Interviewer: The target is a Dabb family protein from Labrys: MIRHCVFLQFRNDIAEETIDELLADFALMKNIVPGLSAVVAGRNDSREGLDRGFRHGFIMDFDNEAAREAYLSHPARAALAERLLPCLDSGLDGVMVADFTL

The starting nanobody, numbered sequentially, is: QVQLQESGGGLVQAGDSLRLSCAASGRTSNIRLMGWFRQAPGKEREFVAASTVDTFYTDSVKGRFTISRNNAKNTVYLQMNSLKPEDTAVYYCVALAARYNSITNVIEVFEYWGQGTQVTVSS

Computed backbone of the complex, before any changes:
């Protein structure tokens, strides 16, 4: 199993509704991509004061490497990434990704 | 609570067209995706088409199938042209609703399925 963790820093002028819609559409990928078995998407609820401005994100569990590749190459994911990028603070500097094999 | 009612399946010959419909009722305000999956005998259920902000299709139906949506009626349509025997399957309507839960700080996703409608394409 592969756990794909994505943390996001949005520009301050992006409406909460827009962020929620983007996160919802990432969460819906669970029902589109075979082998994407779990998605958690939402706000960073850490109380430690260490979020570094990354106040939103999602975590995806893939059954295997083939499922992760199917997601990364999926046209629905590509369209969603195009909607996401303009909303991020400082472009790709507003994205942090960590993948873990479990 | 969303209920889905499918219609439009049937038996046709290769090259024919069919139009599937799926009407959603109940708490439809949070629906973000409506779409179609299909399951052929002895195969796993597979994605066919979805309508969200954009439309998406599996490769084998691209250019032949068109998904469209009437938001006022909470209805999704699948226009299937140039049907082939390999399109034979039970077609399932799906609706995916999502809402932000402010207590848990996560997006909640709710999945609703229709009963399925049989499409049979003879050669």
């Amino acid at each position: 199993m592969i756990r794909h963790c994505v943390f996001l820093q949005f520009r301050n002028d992006i409406a909460e509704e827009t962020i929620d819609e983007l996160l919802a559409d990432f969460a819906l990928m669970k029902n589109i991509v075979p082998g994407l078995s779990a998605v958690v998407a939402g706000r960073n609820d850490s109380r430690e004061g260490l979020d570094r401005g990354f106040r939103h994100g999602f975590i995806m569990d893939f059954d295997n490497e083939a499922a992760r590749e199917a997601y990364l190459s999926h046209p629905a994911r590509a369209a969603l990434a195009e909607r996401l990028l303009p909303c991020l603070d400082s472009g790709l500097d507003g994205v942090m990704v960590a993948d873990f094999t479990l | 609570q969303v209920q889905l009612q499918e219609s439009g399946g049937g038996l046709v010959q290769a090259g024919d067209s069919l139009r599937l419909s799926c009407a959603a009722s109940g708490r439809t305000s949070n629906i973000r995706l409506m779409g179609w999956f299909r399951q052929a005998p002895g195969k796993e259920r597979e994605f066919v088409a979805a309508s969200t902000v954009d439309t998406f299709y599996t490769d084998s139906v691209k250019g032949r199938f068109t998904i469209s949506r009437n938001n006022a009626k909470n209805t999704v349509y699948l226009q299937m042209n140039s049907l082939k025997p390999e399109d034979t399957a039970v077609y399932y309507c799906v609706a995916l609703a999502a809402r932000y839960n402010s207590i848990t700080n996560v997006i909640e996703v709710f999945e609703y399925w229709g009963q399925g409608t049989q499409v049979t394409v003879s050669s």

Designer: All structures and binding outcomes here are computed predictions, not measurements.

Interviewer: What is the expected affinity change for the nanobody mutant Phe56Tyr, Leu96Val, Val106Leu?

Designer: A predicted increase, so this becomes the parent sequence. Phe56 rests on target Ala76, whereas tyrosine also reaches Ile32, His74 and Pro75. Val96 keeps leucine's contacts with target Leu28 and Asn31, and Leu106 settles against target Val40. The broader packing may help, though no mutation is isolated.

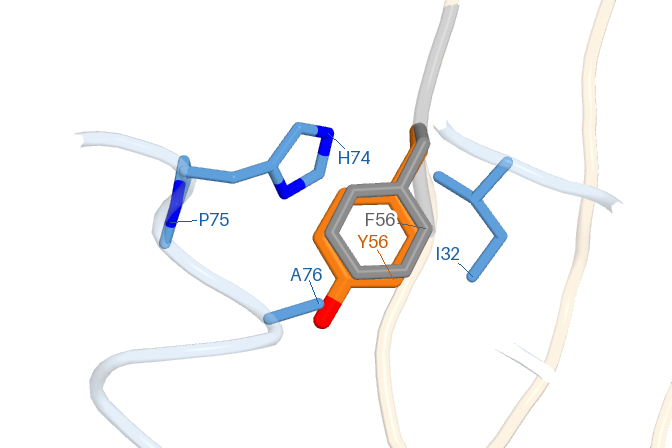
Phe56Tyr near target Ile32, His74, Pro75 and Ala76, with the old binder overlaid on the new pose (old side chain gray, new orange, target blue). Throughout, dashed lines are the polar contacts of just the one model drawn; the text counts only contacts that most of the models share.

Interviewer: Do Leu33Ile, Val96Ile and Ala98Glu do anything to binding at all?

Designer: Yes, they greatly weaken predicted binding. The parent's residues lie along target Ala24, Leu28, Asn31 and Ile32, a largely nonpolar stretch that may not suit glutamate. The mutant has no reliable placement, so the cause is uncertain.

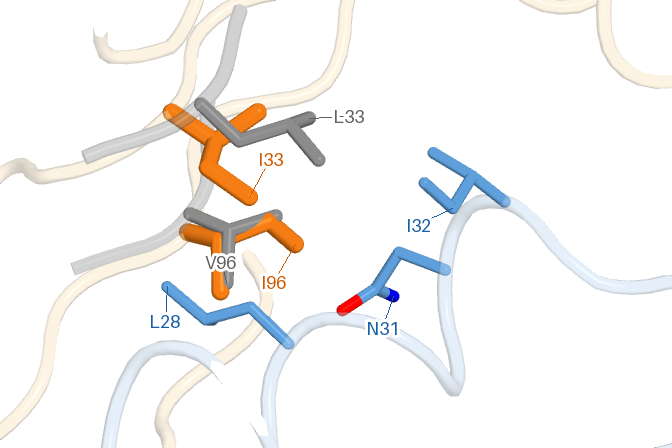
Leu33Ile and Val96Ile near target Leu28, Asn31 and Ile32.

Interviewer: Is the effect of Leu33Gly, Val96Ala and Tyr100Leu positive, negative, or null?

Designer: Strongly negative in the prediction, with no convincing docking. Shorter side chains at 33 and 96 plausibly sacrifice packing against target Ile32 and Leu28, and leucine cannot reproduce Tyr100's hydrogen bond to target Arg43.

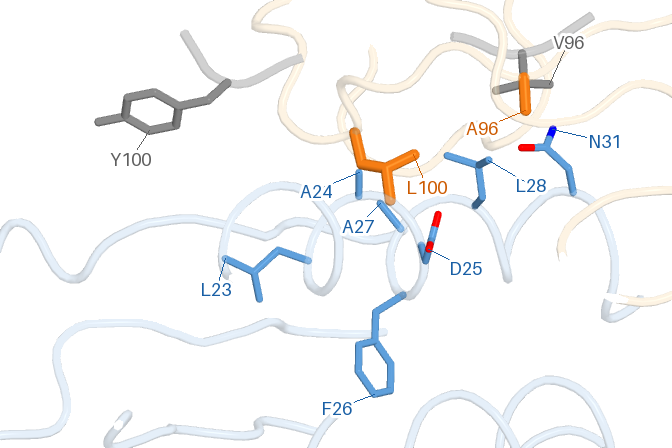
Tyr100Leu and Val96Ala, overlaid on the parent's pose, with target Leu23, Ala24, Leu28 and Asn31.

Interviewer: What change is expected from Leu33Phe, Tyr56Met and Leu106Met?

Designer: A large predicted decrease. Phe33 still meets target Ile32, and Met106 spreads from target Val40 to Ala41 and Gly42. But Met56 loses target His74 and Pro75, and Val96 loses target Asn31. A flexible chain may be a poor substitute for tyrosine's flat ring.

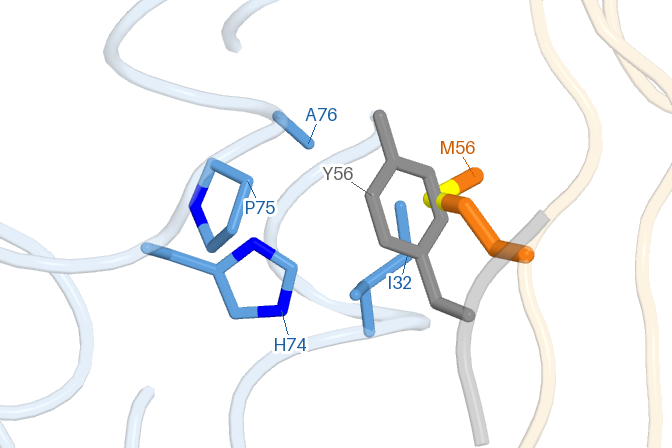
Tyr56Met near target Ile32, His74, Pro75 and Ala76.

Interviewer: Do Val96Leu and Asn105Tyr affect binding?

Designer: Yes, they weaken it in the model. Leu96 touches the same residues as valine, and Tyr105 keeps the backbone hydrogen bond to target Arg43 while adding contact with Asp45. Binder Tyr56 slips off target Ile32, which may contribute.

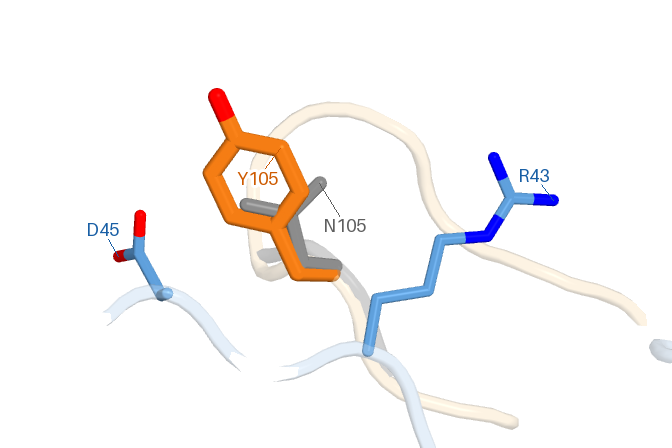
Asn105Tyr near target Arg43 and Asp45.

Interviewer: Is Thr52Leu with Phe110Asn positive, negative, or null for affinity?

Designer: Positive, by prediction, and both join the parent sequence. Thr52 only grazes target Ile32, while the longer leucine lies against target Asp25. Position 110 has no stable target contact either way, but its contribution cannot be excluded.

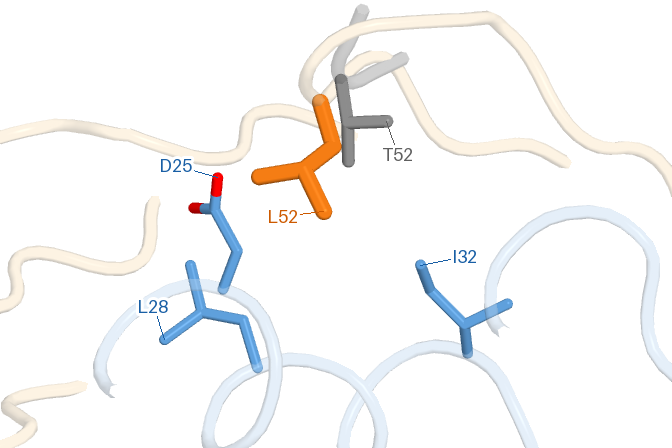
Thr52Leu near target Asp25, Leu28 and Ile32.

Interviewer: How should affinity change with Arg32His and Tyr100Trp?

Designer: It is predicted to fall sharply. His32 keeps target Leu28 but loses arginine's contact with Glu21 and salt bridge to Asp25. Trp100 still touches target Asp20 and Arg43, without the hydrogen bond. Shorter and mostly neutral, histidine probably suits the target's acidic helix less well.

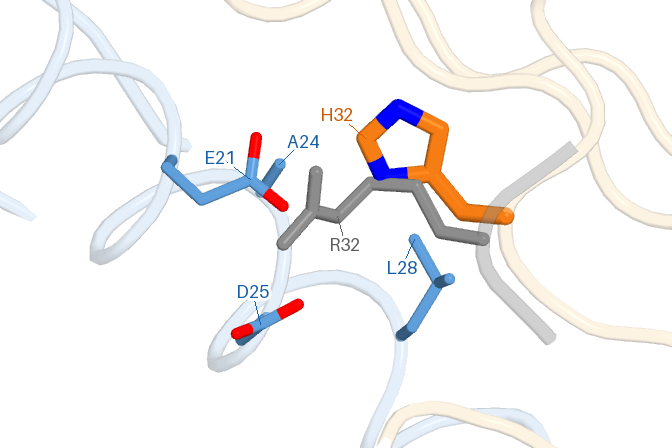
Arg32His near target Glu21, Asp25 and Leu28.

Interviewer: Do Ala98Asp and Ile107Tyr make any difference?

Designer: Yes, modelled binding is much weaker. Asp98 presses on target Ala24, which alanine only brushes. Tyr107 gains a hydrogen bond to target Asp20 but loses isoleucine's contact with Ala24. Added negative charge near an acidic surface, or the bulky ring, could be responsible.

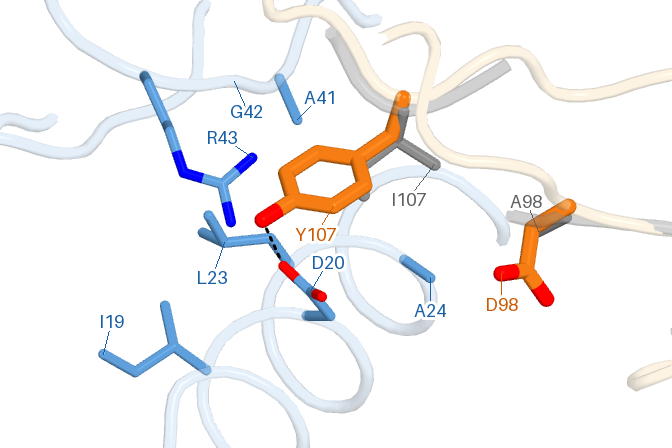
Ile107Tyr and Ala98Asp near target Asp20, Leu23, Ala24 and Ala41.

Interviewer: Which way, if any, do Arg32Phe and Tyr56Trp move affinity?

Designer: Steeply down in the prediction, with no trustworthy pose to inspect. Phenylalanine cannot form the salt bridge to target Asp25, and tryptophan may be too large for tyrosine's site beside target Pro75.

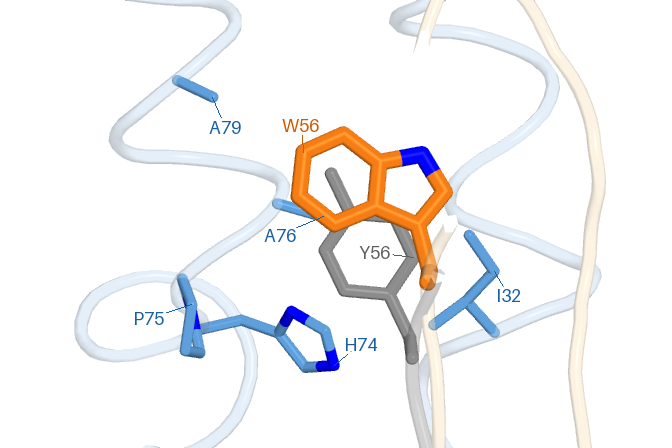
Tyr56Trp near target Ile32, His74, Pro75 and Ala76.

Interviewer: What is the expected change for Leu52Asp with Tyr100Phe?

Designer: A large computed decrease. Asp52 loses leucine's contact with target Asp25, perhaps because like charges repel. Phe100 stays against target Asp20 and Arg43 but, lacking the hydroxyl, makes no hydrogen bond. The two effects cannot be separated.

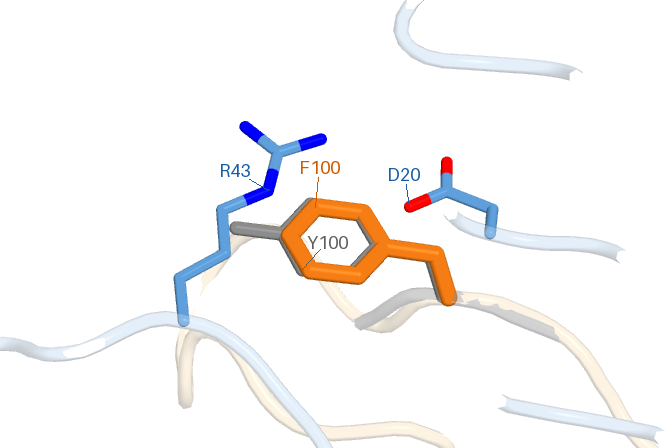
Tyr100Phe near target Asp20 and Arg43.

Interviewer: Does Leu52Arg with Tyr100Asn do anything?

Designer: Yes, it weakens predicted binding severely. Arg52 gains a salt bridge to target Asp25 but approaches the target's positive Arg83. Asn100 retains a hydrogen bond to target Arg43 while losing the packing against it. Repulsion or lost packing may outweigh the new bridge.

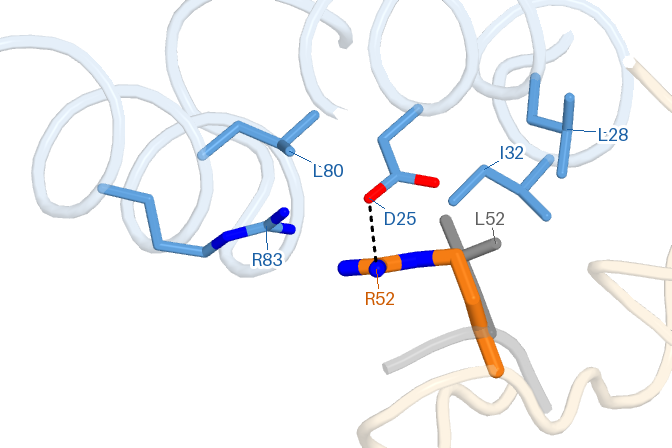
Leu52Arg near target Asp25, Leu28 and Arg83.

Interviewer: Are Asp54Trp, Ala98Tyr and Leu106Ala together positive, negative, or null?

Designer: Very negative, as modelled. Position 54 still has no steady partner. Tyr98 reaches target Asp20, Glu21 and Ala24, but Ala106 gives up target Val40, and binder Leu33 and Phe47 leave target Ile32. Bulk at 98 may shift the binder off its other contacts.

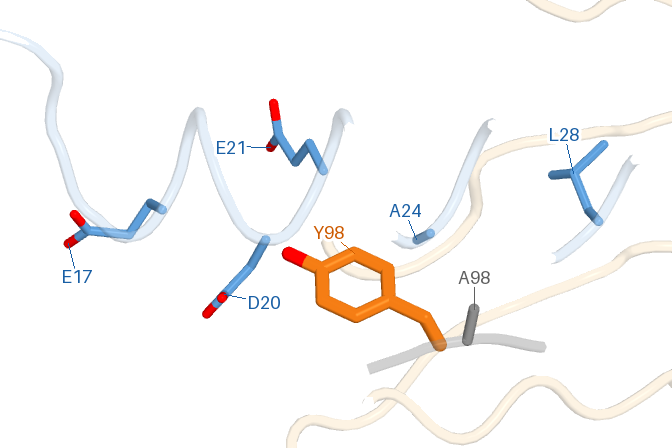
Ala98Tyr near target Asp20, Glu21 and Ala24.

Interviewer: What affinity change is expected for Val53Gly, Thr55Asn and Tyr100Met?

Designer: A predicted increase, and all three enter the parent sequence. Met100 lacks tyrosine's hydrogen bond but lies along target Asp20, Gly42 and Arg43, so that bond appears dispensable here. Gly53 and Asn55 make no lasting contact, yet Leu52 gains target Leu28 and Ile32, and Ala98 gains target Ala24. Together, the mutations may let the loops sit closer.

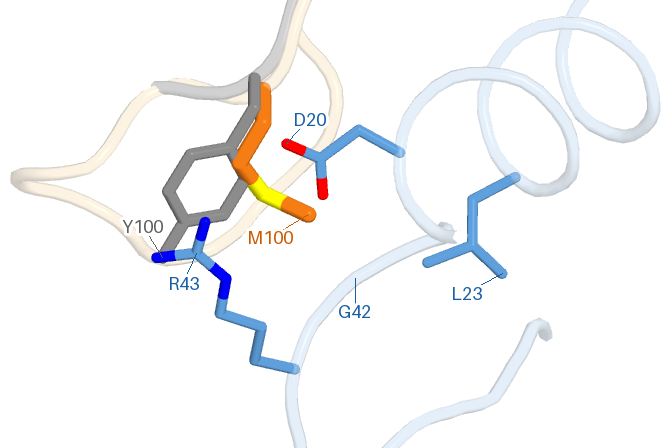
Tyr100Met near target Asp20, Gly42 and Arg43.

Interviewer: Do Met100Trp, Ile107Tyr and Val109Leu alter binding?

Designer: Yes, it is predicted to be far weaker. Tyr107 adds hydrogen bonds to target Asp20 and Leu109 reaches target Ala27. However, Trp100 loses target Asp20, Ala98 loses target Ala24 and Leu28, and Leu52 loses target Ile32. The larger side chains may prop the surfaces apart.

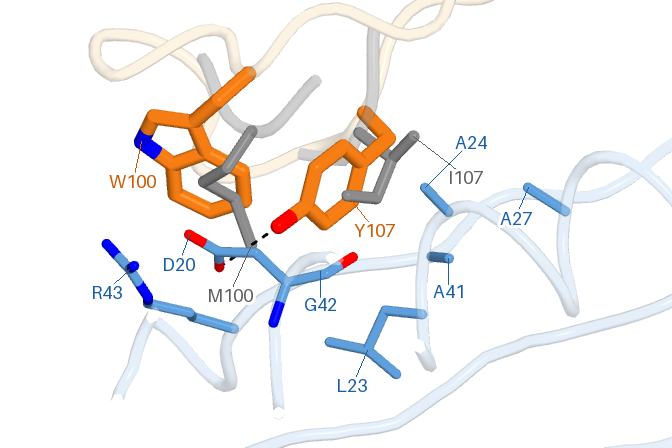
Ile107Tyr and Met100Trp near target Asp20, Leu23, Ala41 and Arg43.

Interviewer: Is the effect of Tyr56Lys, Asn105Ser and Leu106Tyr positive, negative, or null?

Designer: Heavily negative, by prediction. Lys56 loses tyrosine's whole contact patch. Ser105 keeps the backbone bond to target Arg43 but not asparagine's additional hydrogen bond and packing, and Tyr106 only skims target Val40. Any of these losses could matter.

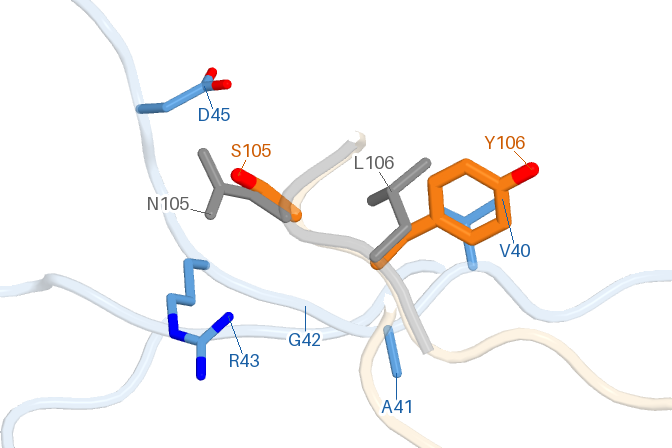
Asn105Ser and Leu106Tyr near target Val40, Arg43 and Asp45.

Interviewer: What should happen to affinity with Val96Thr, Met100Phe and Leu106Gln?

Designer: A decrease is expected. Thr96 trades packing for a hydrogen bond at target Asn31, Phe100 loses target Gly42, and Gln106 stays on target Val40. Polar side chains may be less suitable beside the target's nonpolar Leu28 and Val40.

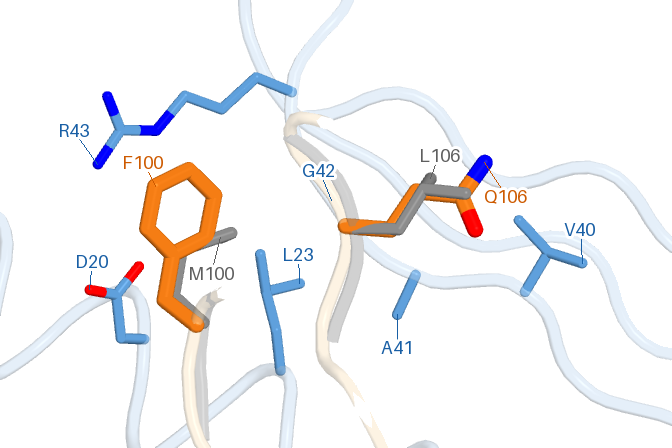
Met100Phe and Leu106Gln near target Asp20, Val40, Gly42 and Arg43.

Interviewer: Do Tyr56Phe and Glu111Lys change binding at all?

Designer: Yes, they weaken it in the prediction. Phe56 keeps target Pro75 and Ala76 but loses Ile32 and His74. Lys111, like glutamate, hydrogen-bonds to target Asn31. Tyrosine's extra reach probably matters, though the charge reversal may also cost something.

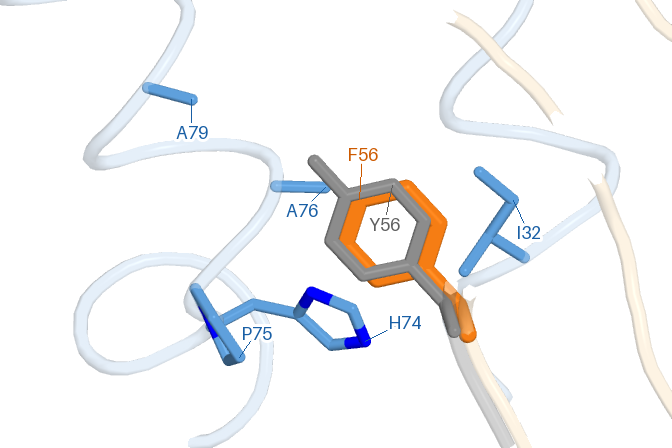
Tyr56Phe near target Ile32, His74, Pro75 and Ala76.

Interviewer: Which design is best overall?

Designer: The one carrying Thr52Leu, Val53Gly, Thr55Asn, Phe56Tyr, Leu96Val, Tyr100Met, Val106Leu and Phe110Asn. Its predicted binding is far better than the starting nanobody's, with a confidently modelled interface. Its sequence is: QVQLQESGGGLVQAGDSLRLSCAASGRTSNIRLMGWFRQAPGKEREFVAASLGDNYYTDSVKGRFTISRNNAKNTVYLQMNSLKPEDTAVYYCVAVAARMNSITNLIEVNEYWGQGTQVTVSS

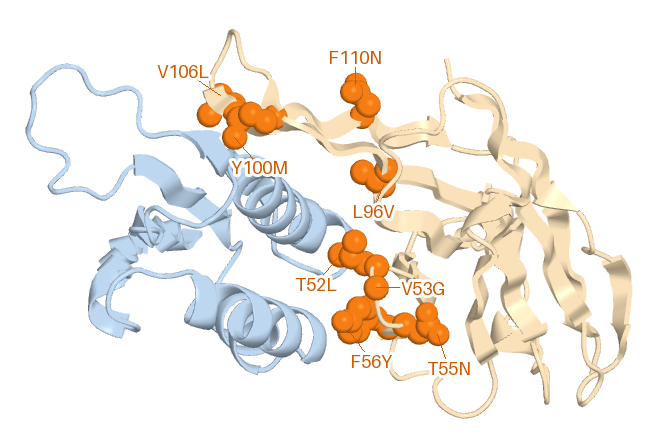
The final complex, with the target pale blue, the binder pale orange and mutated side chains as orange spheres.

Interviewer: What does this target want from a binder?

Designer: The predictions favor nonpolar cover over target Ala24, Leu28 and Ile32, supplied by binder Leu33, Phe47, Leu52, Val96, Ala98 and Val109. Around that core, they favor Arg32 pairing with target Asp25, and Tyr56 spanning target Ile32 and His74 through Ala76.

Along the target's strand, binder Asn105 and Ile107 make backbone hydrogen bonds to Arg43 and Ala41, with flexible Met100 alongside and Leu106 covering target Val40.

They disfavor charge at binder position 52, charge or bulk at 98, tyrosine at 107, and replacing Arg32 or Tyr56, although these lessons all come from combined mutations. An extra hydrogen bond or salt bridge seems a poor trade when the surrounding packing suffers.